Researcher: The site on the flagellar protein FlgN from Lachnospiraceae mixes greasy helical surface with charged side chains and a loop. A binder has to bury the grease without stranding charges away from water.

The target sequence is: MNEELLLEILKQYRKQYNHVNEISRITRELETALQRNDTVSVQLLLGMRGEEMAEADGCRKNIRILSENVQEEDRERMERLLCAEPEVIRMEEGLTRQESSFLNQISDMHQKIKGILKAVVEVDKVLSKRLAGEKSYYVS

The starting minibinder, of 67 residues, is: MSELTREALEKVVGGNFIEPEKEFKKELKKKKEEEDDSEDVEDQYIWELEMGSFWFANASINYLLNQ

Structure prediction before any mutation:
């Protein structure tokens, strides 16, 4: 596999990880702003979160474009190894040390991103439900 | 924002985010089932589902604050 291509994919996962962390941070600030009834801050935070979400989507699109830019002989191997469990990468024969390093870092970023998003979605569901319940009591 | 999410949000009328979000989830699952059973397809489905949830939450919270 092309080591330069793996590095470009890793860079996109690192960017996506940073944006997902920002989504998490902004969601916590959003919770605080809602509890204070600070509607100006809530509106700003929603806009900021939307920007981070768009950037994270962009990283995902770029990863897909990059992962499809492999030579045909490497396609099946890329499908098997990209975001694979560390044991799968370790057991794969014929990887250079650098290929293994990039693949392991990609796998690590992917798992961290998934974990953060899963947690943040649950926080966000609670915030949305609470606000909807409050509005429904006050609005006829 | 995915095309399915954007299309579903455009269908929101009078602050009803529930039915457009249900339709979004239904269409996303249908799209997933029309593709192969690879882990890559499952991973993309989960990403779109979670990101869609954030977009619907942003829109609904913003709507409620401007009531």
């Amino acid at each position: 596999m092309n080591e330069e291509l793996l590095l470009e994919i890793l860079k996109q996962y690192r960017k996506q990880y940073n944006h997902v962390n920002e989504i998490s941070r902004i969601t916590r600030e959003l919770e605080t702003a809602l509890q204070r009834n600070d509607t100006v801050s809530v509106q700003l935070l929603l806009g900021m979160r939307g920007e981070e979400m768009a950037e994270a989507d962009g990283c995902r699109k770029n990863i897909r474009i990059l992962s499809e830019n492999v030579q045909e002989e490497d396609r099946e191997r890329m499908e098997r190894l990209l975001c694979a469990e560390p044991e799968v990468i370790r057991m794969e024969e014929g990887l250079t040390r650098q290929e293994s390093s990039f693949l392991n870092q990609i796998s690590d970023m992917h798992q961290k991103i998934k974990g953060i998003l899963k947690a943040v979605v649950e926080v966000d569901k609670v915030l949305s439900k609470r606000l909807a319940g409050e509005k429904s009591y006050y609005v006829s | 924002m995915s095309e399915l999410t954007r299309e579903a949000l455009e269908k929101v009328v009078g602050g009803n985010f529930i039915e457009p979000e249900k339709e979004f989830k239904k269409e996303l699952k249908k799209k997933k089932e029309e593709e192969d059973d690879s882990e890559d397809v499952e991973d993309q489905y989960i990403w779109e589902l979670e990101m869609g949830s954030f977009w619907f939450a942003n829109a609904s919270i913003n709507y409620l604050l401007n009531q």

Modeller: Every structure and binding outcome here comes from computation, and none from measurement.

Researcher: Where does a candidate with histidine in place of the binder's Phe54 stand against the start?

Modeller: Far behind in predicted binding. Phe54, on helix 3, nestles among the target's Ile23, Met53, Leu117, Val120 and Val121. With histidine, no reliable pose emerges, probably because a polar ring suits this greasy patch poorly. The start remains the current lead.

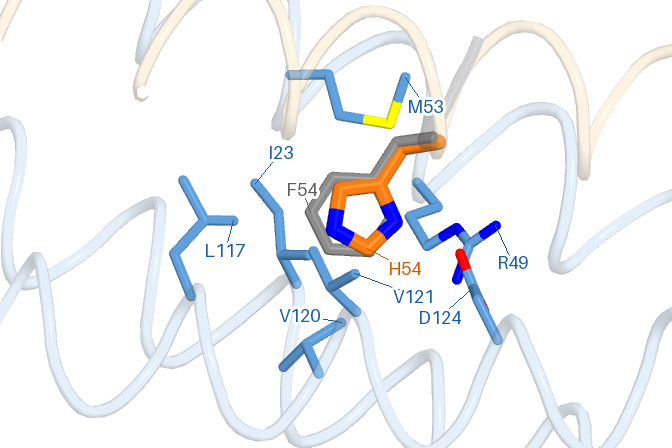
Histidine in place of Phe54 near target Ile23, Met53 and Val120, with the old side chain gray, the new orange and target residues blue. Only one of the repeated predictions is pictured each time, with dashes for its possible hydrogen bonds; only those that persist from model to model count as bonds in the text.

Researcher: With isoleucine in place of Met51, arginine in place of Phe54 and tryptophan in place of Leu64, is the complex more or less stable?

Modeller: Far less stable, as predicted, and the pose is uncertain. Originally these helix 3 residues meet the target's Met53, the greasy patch and Leu131, respectively. Burying arginine's charge is a plausible cost, but the edits cannot be separated.

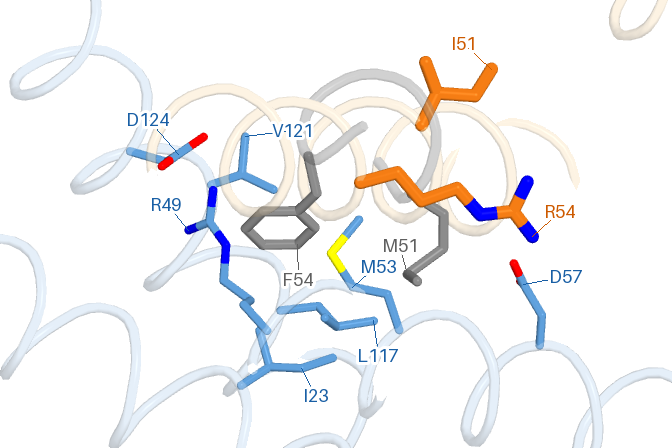
Arginine in place of Phe54 and isoleucine in place of Met51, overlaid on the earlier pose near target Met53 and Leu117.

Researcher: Does the binder hold on as well with isoleucine in place of Leu65?

Modeller: Yes, and better in the prediction, making this the current lead. Near the end of helix 3, isoleucine keeps the target's Thr39 and Val42 and adds Gln43, so its branching may fit better. The binder's Gln44 also gains a hydrogen bond to target Arg64.

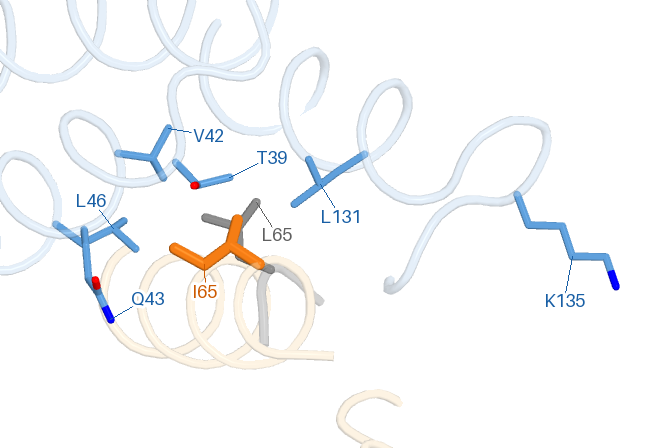
Isoleucine in place of Leu65, beside target Thr39, Val42 and Gln43.

Researcher: Is serine in place of Asn58 likely to strengthen binding?

Modeller: No, it is predicted to weaken it greatly. Both helix 3 residues hydrogen-bond to the target's Arg49, but asparagine also touches Leu46 and bonds to its backbone. Serine seems too short to do both jobs.

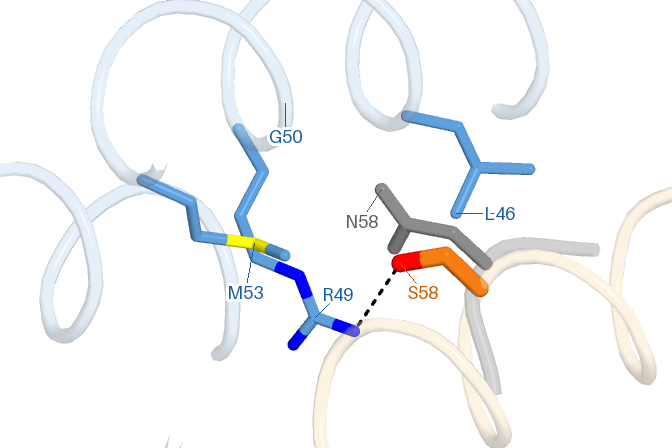
Serine in place of Asn58, beside target Leu46 and Arg49.

Researcher: Where does asparagine in place of Ala57 leave the binder?

Modeller: Far behind the current lead, as modelled. This helix 3 alanine only grazes the target, whereas asparagine bonds to the target's Ser128 and touches Tyr138. However, the binder's Asp43 loses target Arg60 and His110, and its Ile65 loses target Thr39. The extra bulk may shift the helix in this design.

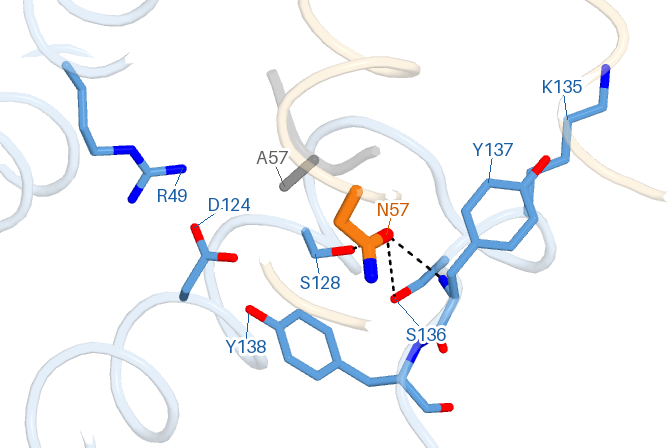
Asparagine in place of Ala57, near target Asp124, Ser128 and Tyr138.

Researcher: Would phenylalanine in place of Glu21 make the complex more or less stable?

Modeller: More stable by prediction, and it becomes the current lead. The helix 2 glutamate has no lasting contact, while phenylalanine rests against the target's loop residue Tyr137. The binder's Phe17 joins it there, and its Ile18 and Met51 meet target Lys135 and Leu117, respectively. An aromatic cluster plausibly gives a second foothold.

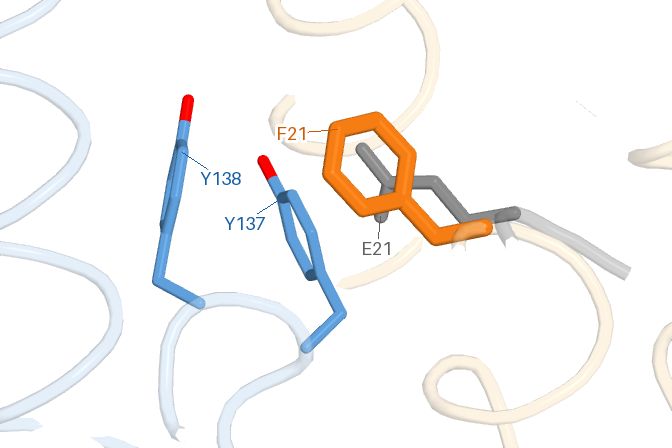
Phenylalanine in place of Glu21, beside target Tyr137 and Tyr138.

Researcher: Does it hold on as well with lysine in place of Met1?

Modeller: No, the computed hold is far weaker. This terminal methionine only brushes the target's Asp57, yet lysine leaves no dependable pose. The contacts do not explain it.

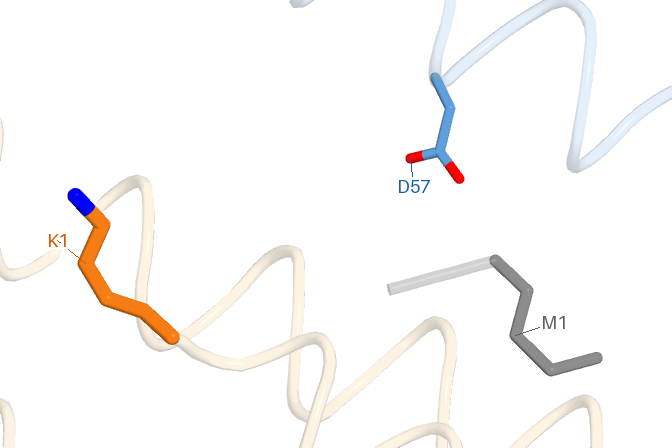
Lysine in place of Met1, overlaid on the earlier pose near target Asp57.

Researcher: Is tryptophan in place of Asn62 likely to strengthen binding?

Modeller: No, the prediction is about neutral, so asparagine stays. The ring lies against the target's Gln43 and Leu46, which this helix 3 asparagine scarcely reaches, but the added contact brings no evident benefit.

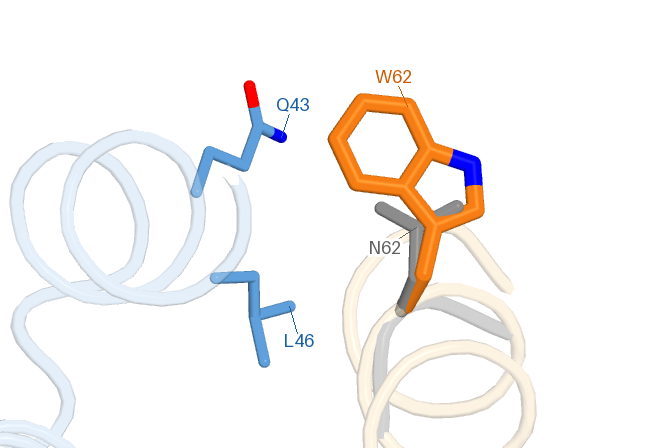
Tryptophan in place of Asn62, beside target Gln43 and Leu46.

Researcher: Where does a candidate stand with tyrosine in place of Glu50, asparagine in place of Ala57 and valine in place of Leu64?

Modeller: About level in predicted binding, so none is kept. Tyrosine touches the target's Leu117 as well as Val121, asparagine adds hydrogen bonds to target Asp124, and valine nearly loses target Leu131. Gains and losses may cancel, and the cost of Asn57 apparently depends on its surroundings.

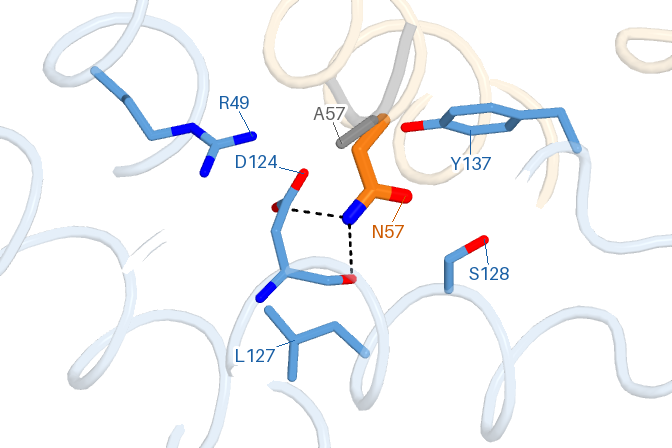
Asparagine in place of Ala57, near target Asp124, Ser128 and Tyr137.

Researcher: Is the complex more or less stable with valine in place of Ile18?

Modeller: About equally stable, as computed. This helix 2 position trades the target's Lys135 and Ser136 for Tyr137, seemingly an even exchange along the loop. Isoleucine stays.

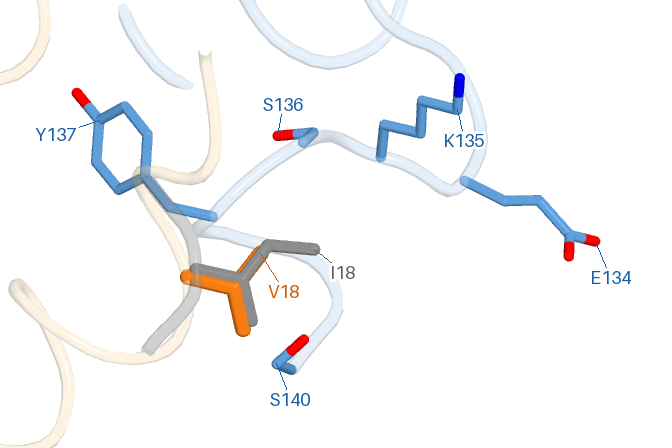
Valine in place of Ile18, near target Lys135, Ser136 and Tyr137.

Researcher: With leucine in place of Trp47, does the binder hold on as before?

Modeller: No, it is expected to hold far less well. From helix 3, tryptophan spans the target's Gln16, Ala56, Arg60 and Leu117 and hydrogen-bonds to Asp57. Leucine keeps only Arg60, which loses its polar links to the binder's Asp43 and Gln44. The site appears to need a broad ring with a hydrogen-bond donor.

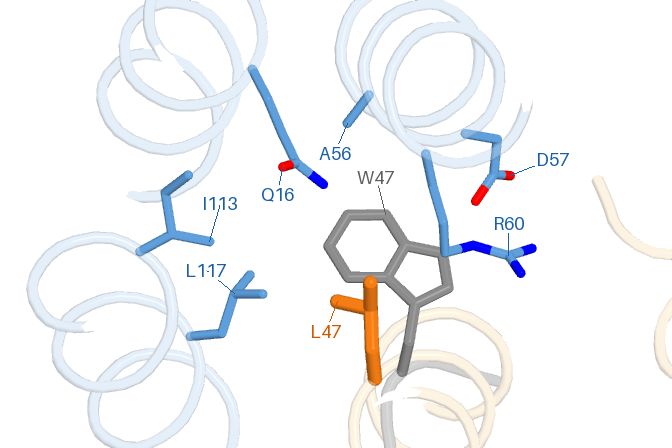
Leucine in place of Trp47, among target Gln16, Asp57, Arg60 and Leu117.

Researcher: Are serine in place of Glu10, leucine in place of Phe54 and glycine in place of Ala57 likely to strengthen binding?

Modeller: Yes, the prediction is stronger, and all three enter the current lead. Position 10, on helix 1, has no lasting contact either way. Leucine keeps the target's Met53, Val120 and Val121, gives up Leu117 and leans on Arg49 and Asp124. Glycine drops alanine's contact with target Asp124 but keeps the backbone bond to Tyr137. The binder's Trp47 also reaches target Val20. Smaller side chains may let the helix settle, though no single edit can take the credit.

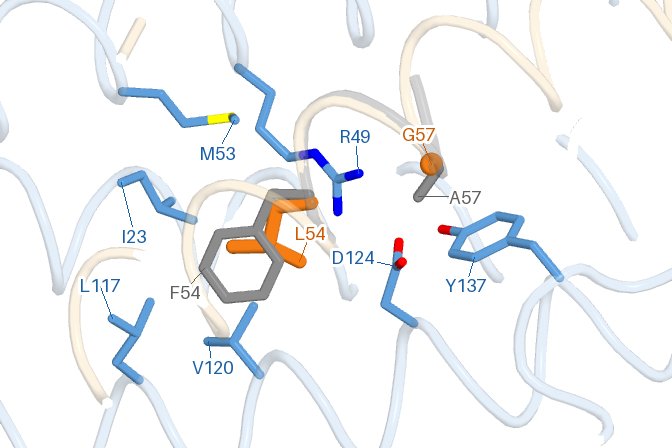
Leucine in place of Phe54 and glycine in place of Ala57, near target Met53, Asp124 and Tyr137.

Researcher: How does alanine in place of Asp40 compare with the current lead?

Modeller: About level in the model, so it is not adopted. This aspartate, early in helix 3, sits near the target's similarly charged Glu79. Alanine touches that residue without repulsion, so the repulsion is probably mild.

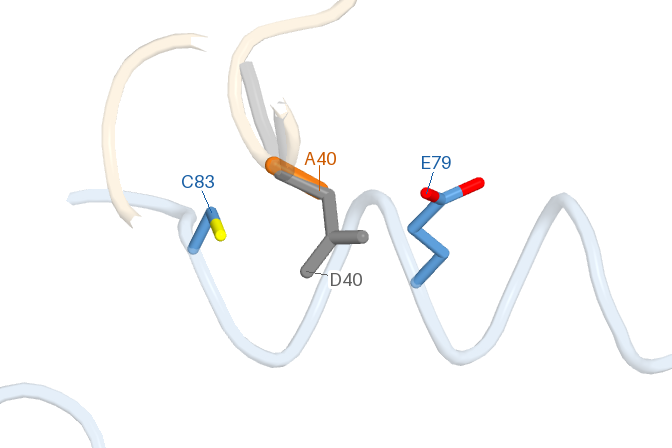
Alanine in place of Asp40, near target Glu79 and Cys83.

Researcher: What happens to stability with leucine in place of Met1, valine in place of Leu54 and glycine in place of Asn58?

Modeller: The predicted complex is far less stable, and the binder sits differently. Position 1 loses its backbone bond to target Asp57, valine leaves the greasy patch for target Leu46, Ser128 and Leu131, and glycine loses the bond to target Arg49. Trimming two neighbouring anchors may unseat the helix, but the blame cannot be divided.

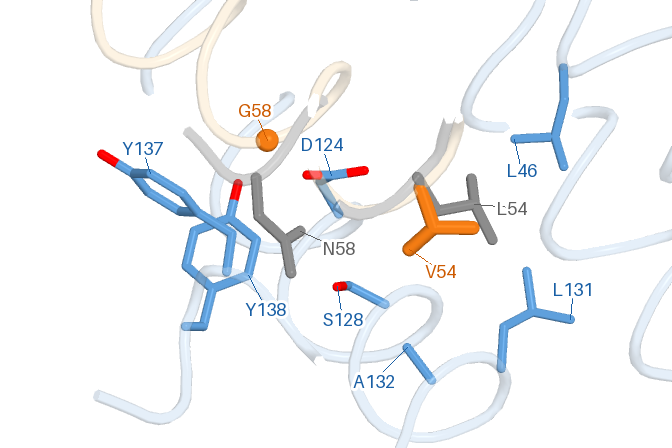
Valine in place of Leu54 and glycine in place of Asn58, with the old binder overlaid on the new pose near target Leu46, Asp124 and Leu131.

Researcher: Does the binder hold on as well with tyrosine in place of Trp47?

Modeller: Yes, about as well by prediction, though tryptophan stays. Tyrosine gives up the target's Gln16, Val20 and Ala56, yet still covers Arg60 and Leu117 and bonds to Asp57. Set beside leucine, this supports the case for a hydrogen-bonding aromatic.

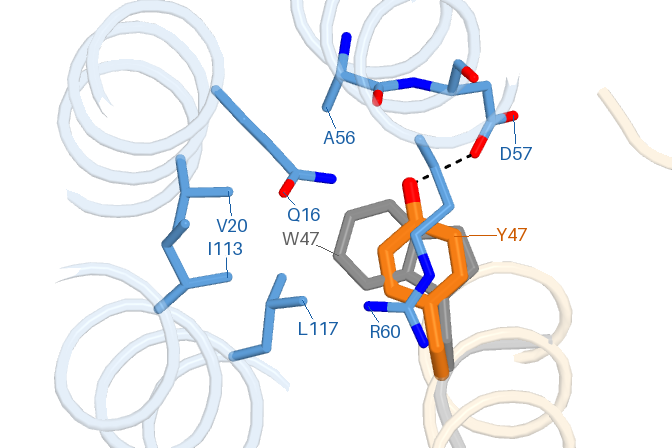
Tyrosine in place of Trp47, among target Asp57, Arg60 and Leu117.

Researcher: Are glutamine in place of Phe21, histidine in place of Glu39 and tyrosine in place of Ile65 likely to strengthen binding?

Modeller: No, modelled binding weakens. Glutamine loses the target's Tyr137, and the binder's Phe17 and Ile18 lose loop contacts too. Position 39, on helix 3, only skims the target either way. Tyrosine keeps target Val42 and trades Gln43 for Leu34, Thr39 and a bond to Asn37. Losing the aromatic cluster is a likely cause, though not isolated.

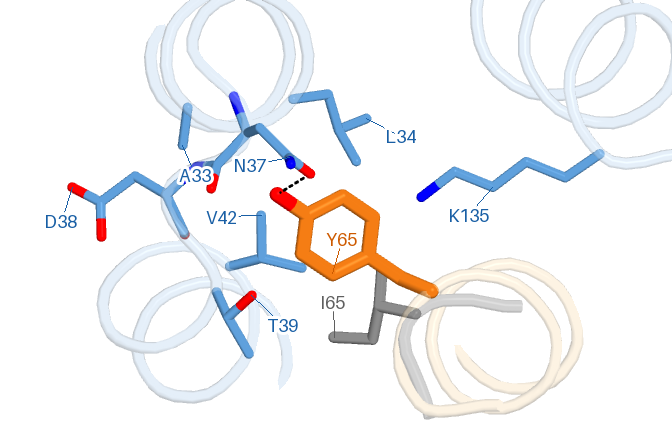
Tyrosine in place of Ile65, near target Leu34, Asn37, Thr39 and Val42.

Researcher: Where does asparagine in place of Met1 stand?

Modeller: Level with the current lead in predicted binding, and methionine stays. The backbone bond to the target's Asp57 fades to a glancing touch, suggesting it contributes little.

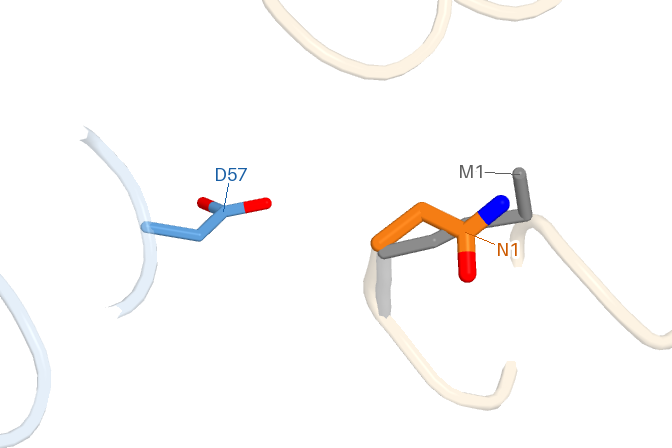
Asparagine in place of Met1, near target Asp57.

Researcher: Would tyrosine in place of Phe56 make the complex more or less stable?

Modeller: Less stable, as computed. Both rings reach from helix 3 to the target's Tyr137, so the contacts offer no explanation. The hydroxyl may be costly to remove from water.

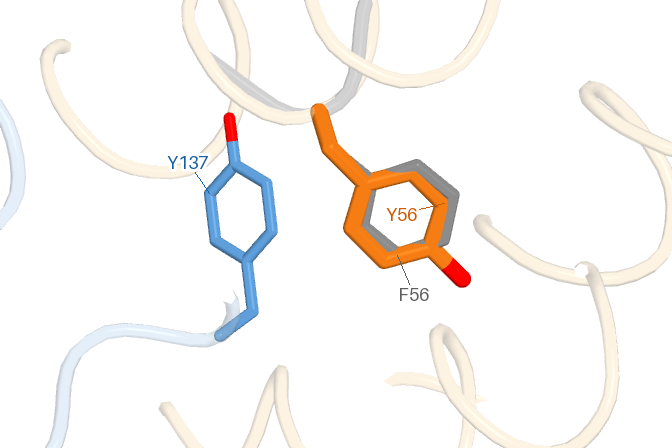
Tyrosine in place of Phe56, beside target Tyr137.

Researcher: Does the binder keep its hold with valine in place of Asp40?

Modeller: Yes, the expected hold is about the same, and aspartate stays. Valine replaces the like-charge pairing with contacts to the target's Glu79 and Cys83. As with alanine, the position seems tolerant.

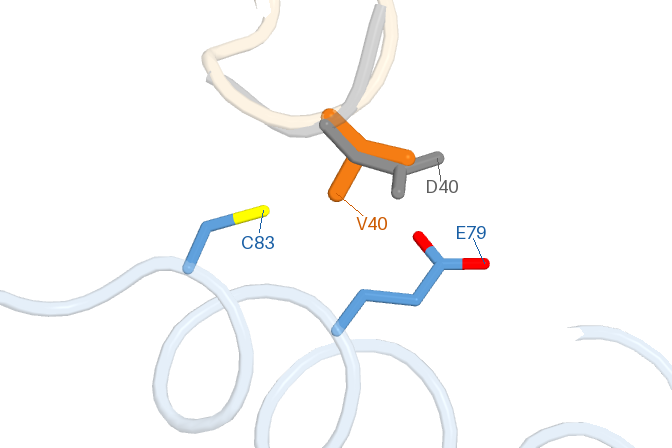
Valine in place of Asp40, beside target Glu79 and Cys83.

Researcher: Which candidate ranks best overall?

Modeller: The one carrying Ser10, Phe21, Leu54, Gly57 and Ile65. It is predicted to bind far better than the start, with a confidently modelled interface.

Its sequence is: MSELTREALSKVVGGNFIEPFKEFKKELKKKKEEEDDSEDVEDQYIWELEMGSLWFGNASINYLINQ

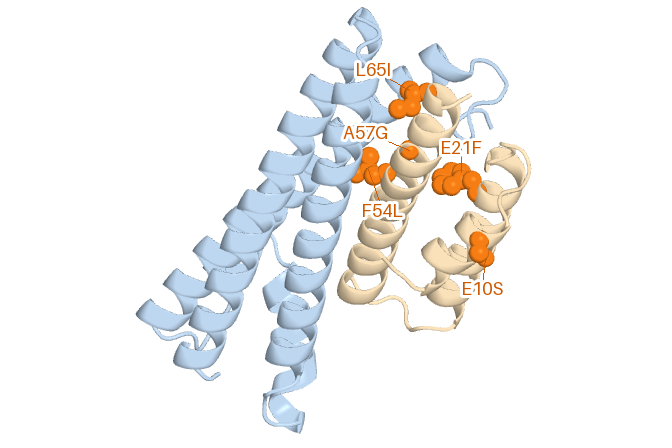
The whole final complex, with the target pale blue, the binder pale orange and side chains that differ from the start as orange spheres.

Researcher: What does this target want from a binder?

Modeller: The predictions favor an interface carried by helix 3. They prefer tryptophan or tyrosine at binder position 47, bonding to target Asp57, and leucine or phenylalanine at 54 in the greasy patch. Asparagine suits 58, isoleucine suits 65, and glycine or alanine is the safer choice at 57. The best candidate also links its Asp43 and Gln44 to target Arg60, and gathers its Phe17, Phe21 and Phe56 around target Tyr137.

They disfavor polar side chains at binder position 54, leucine at 47, serine at 58, tyrosine at 56 and lysine at 1. Extra contact at 40 or 62 brings no predicted gain.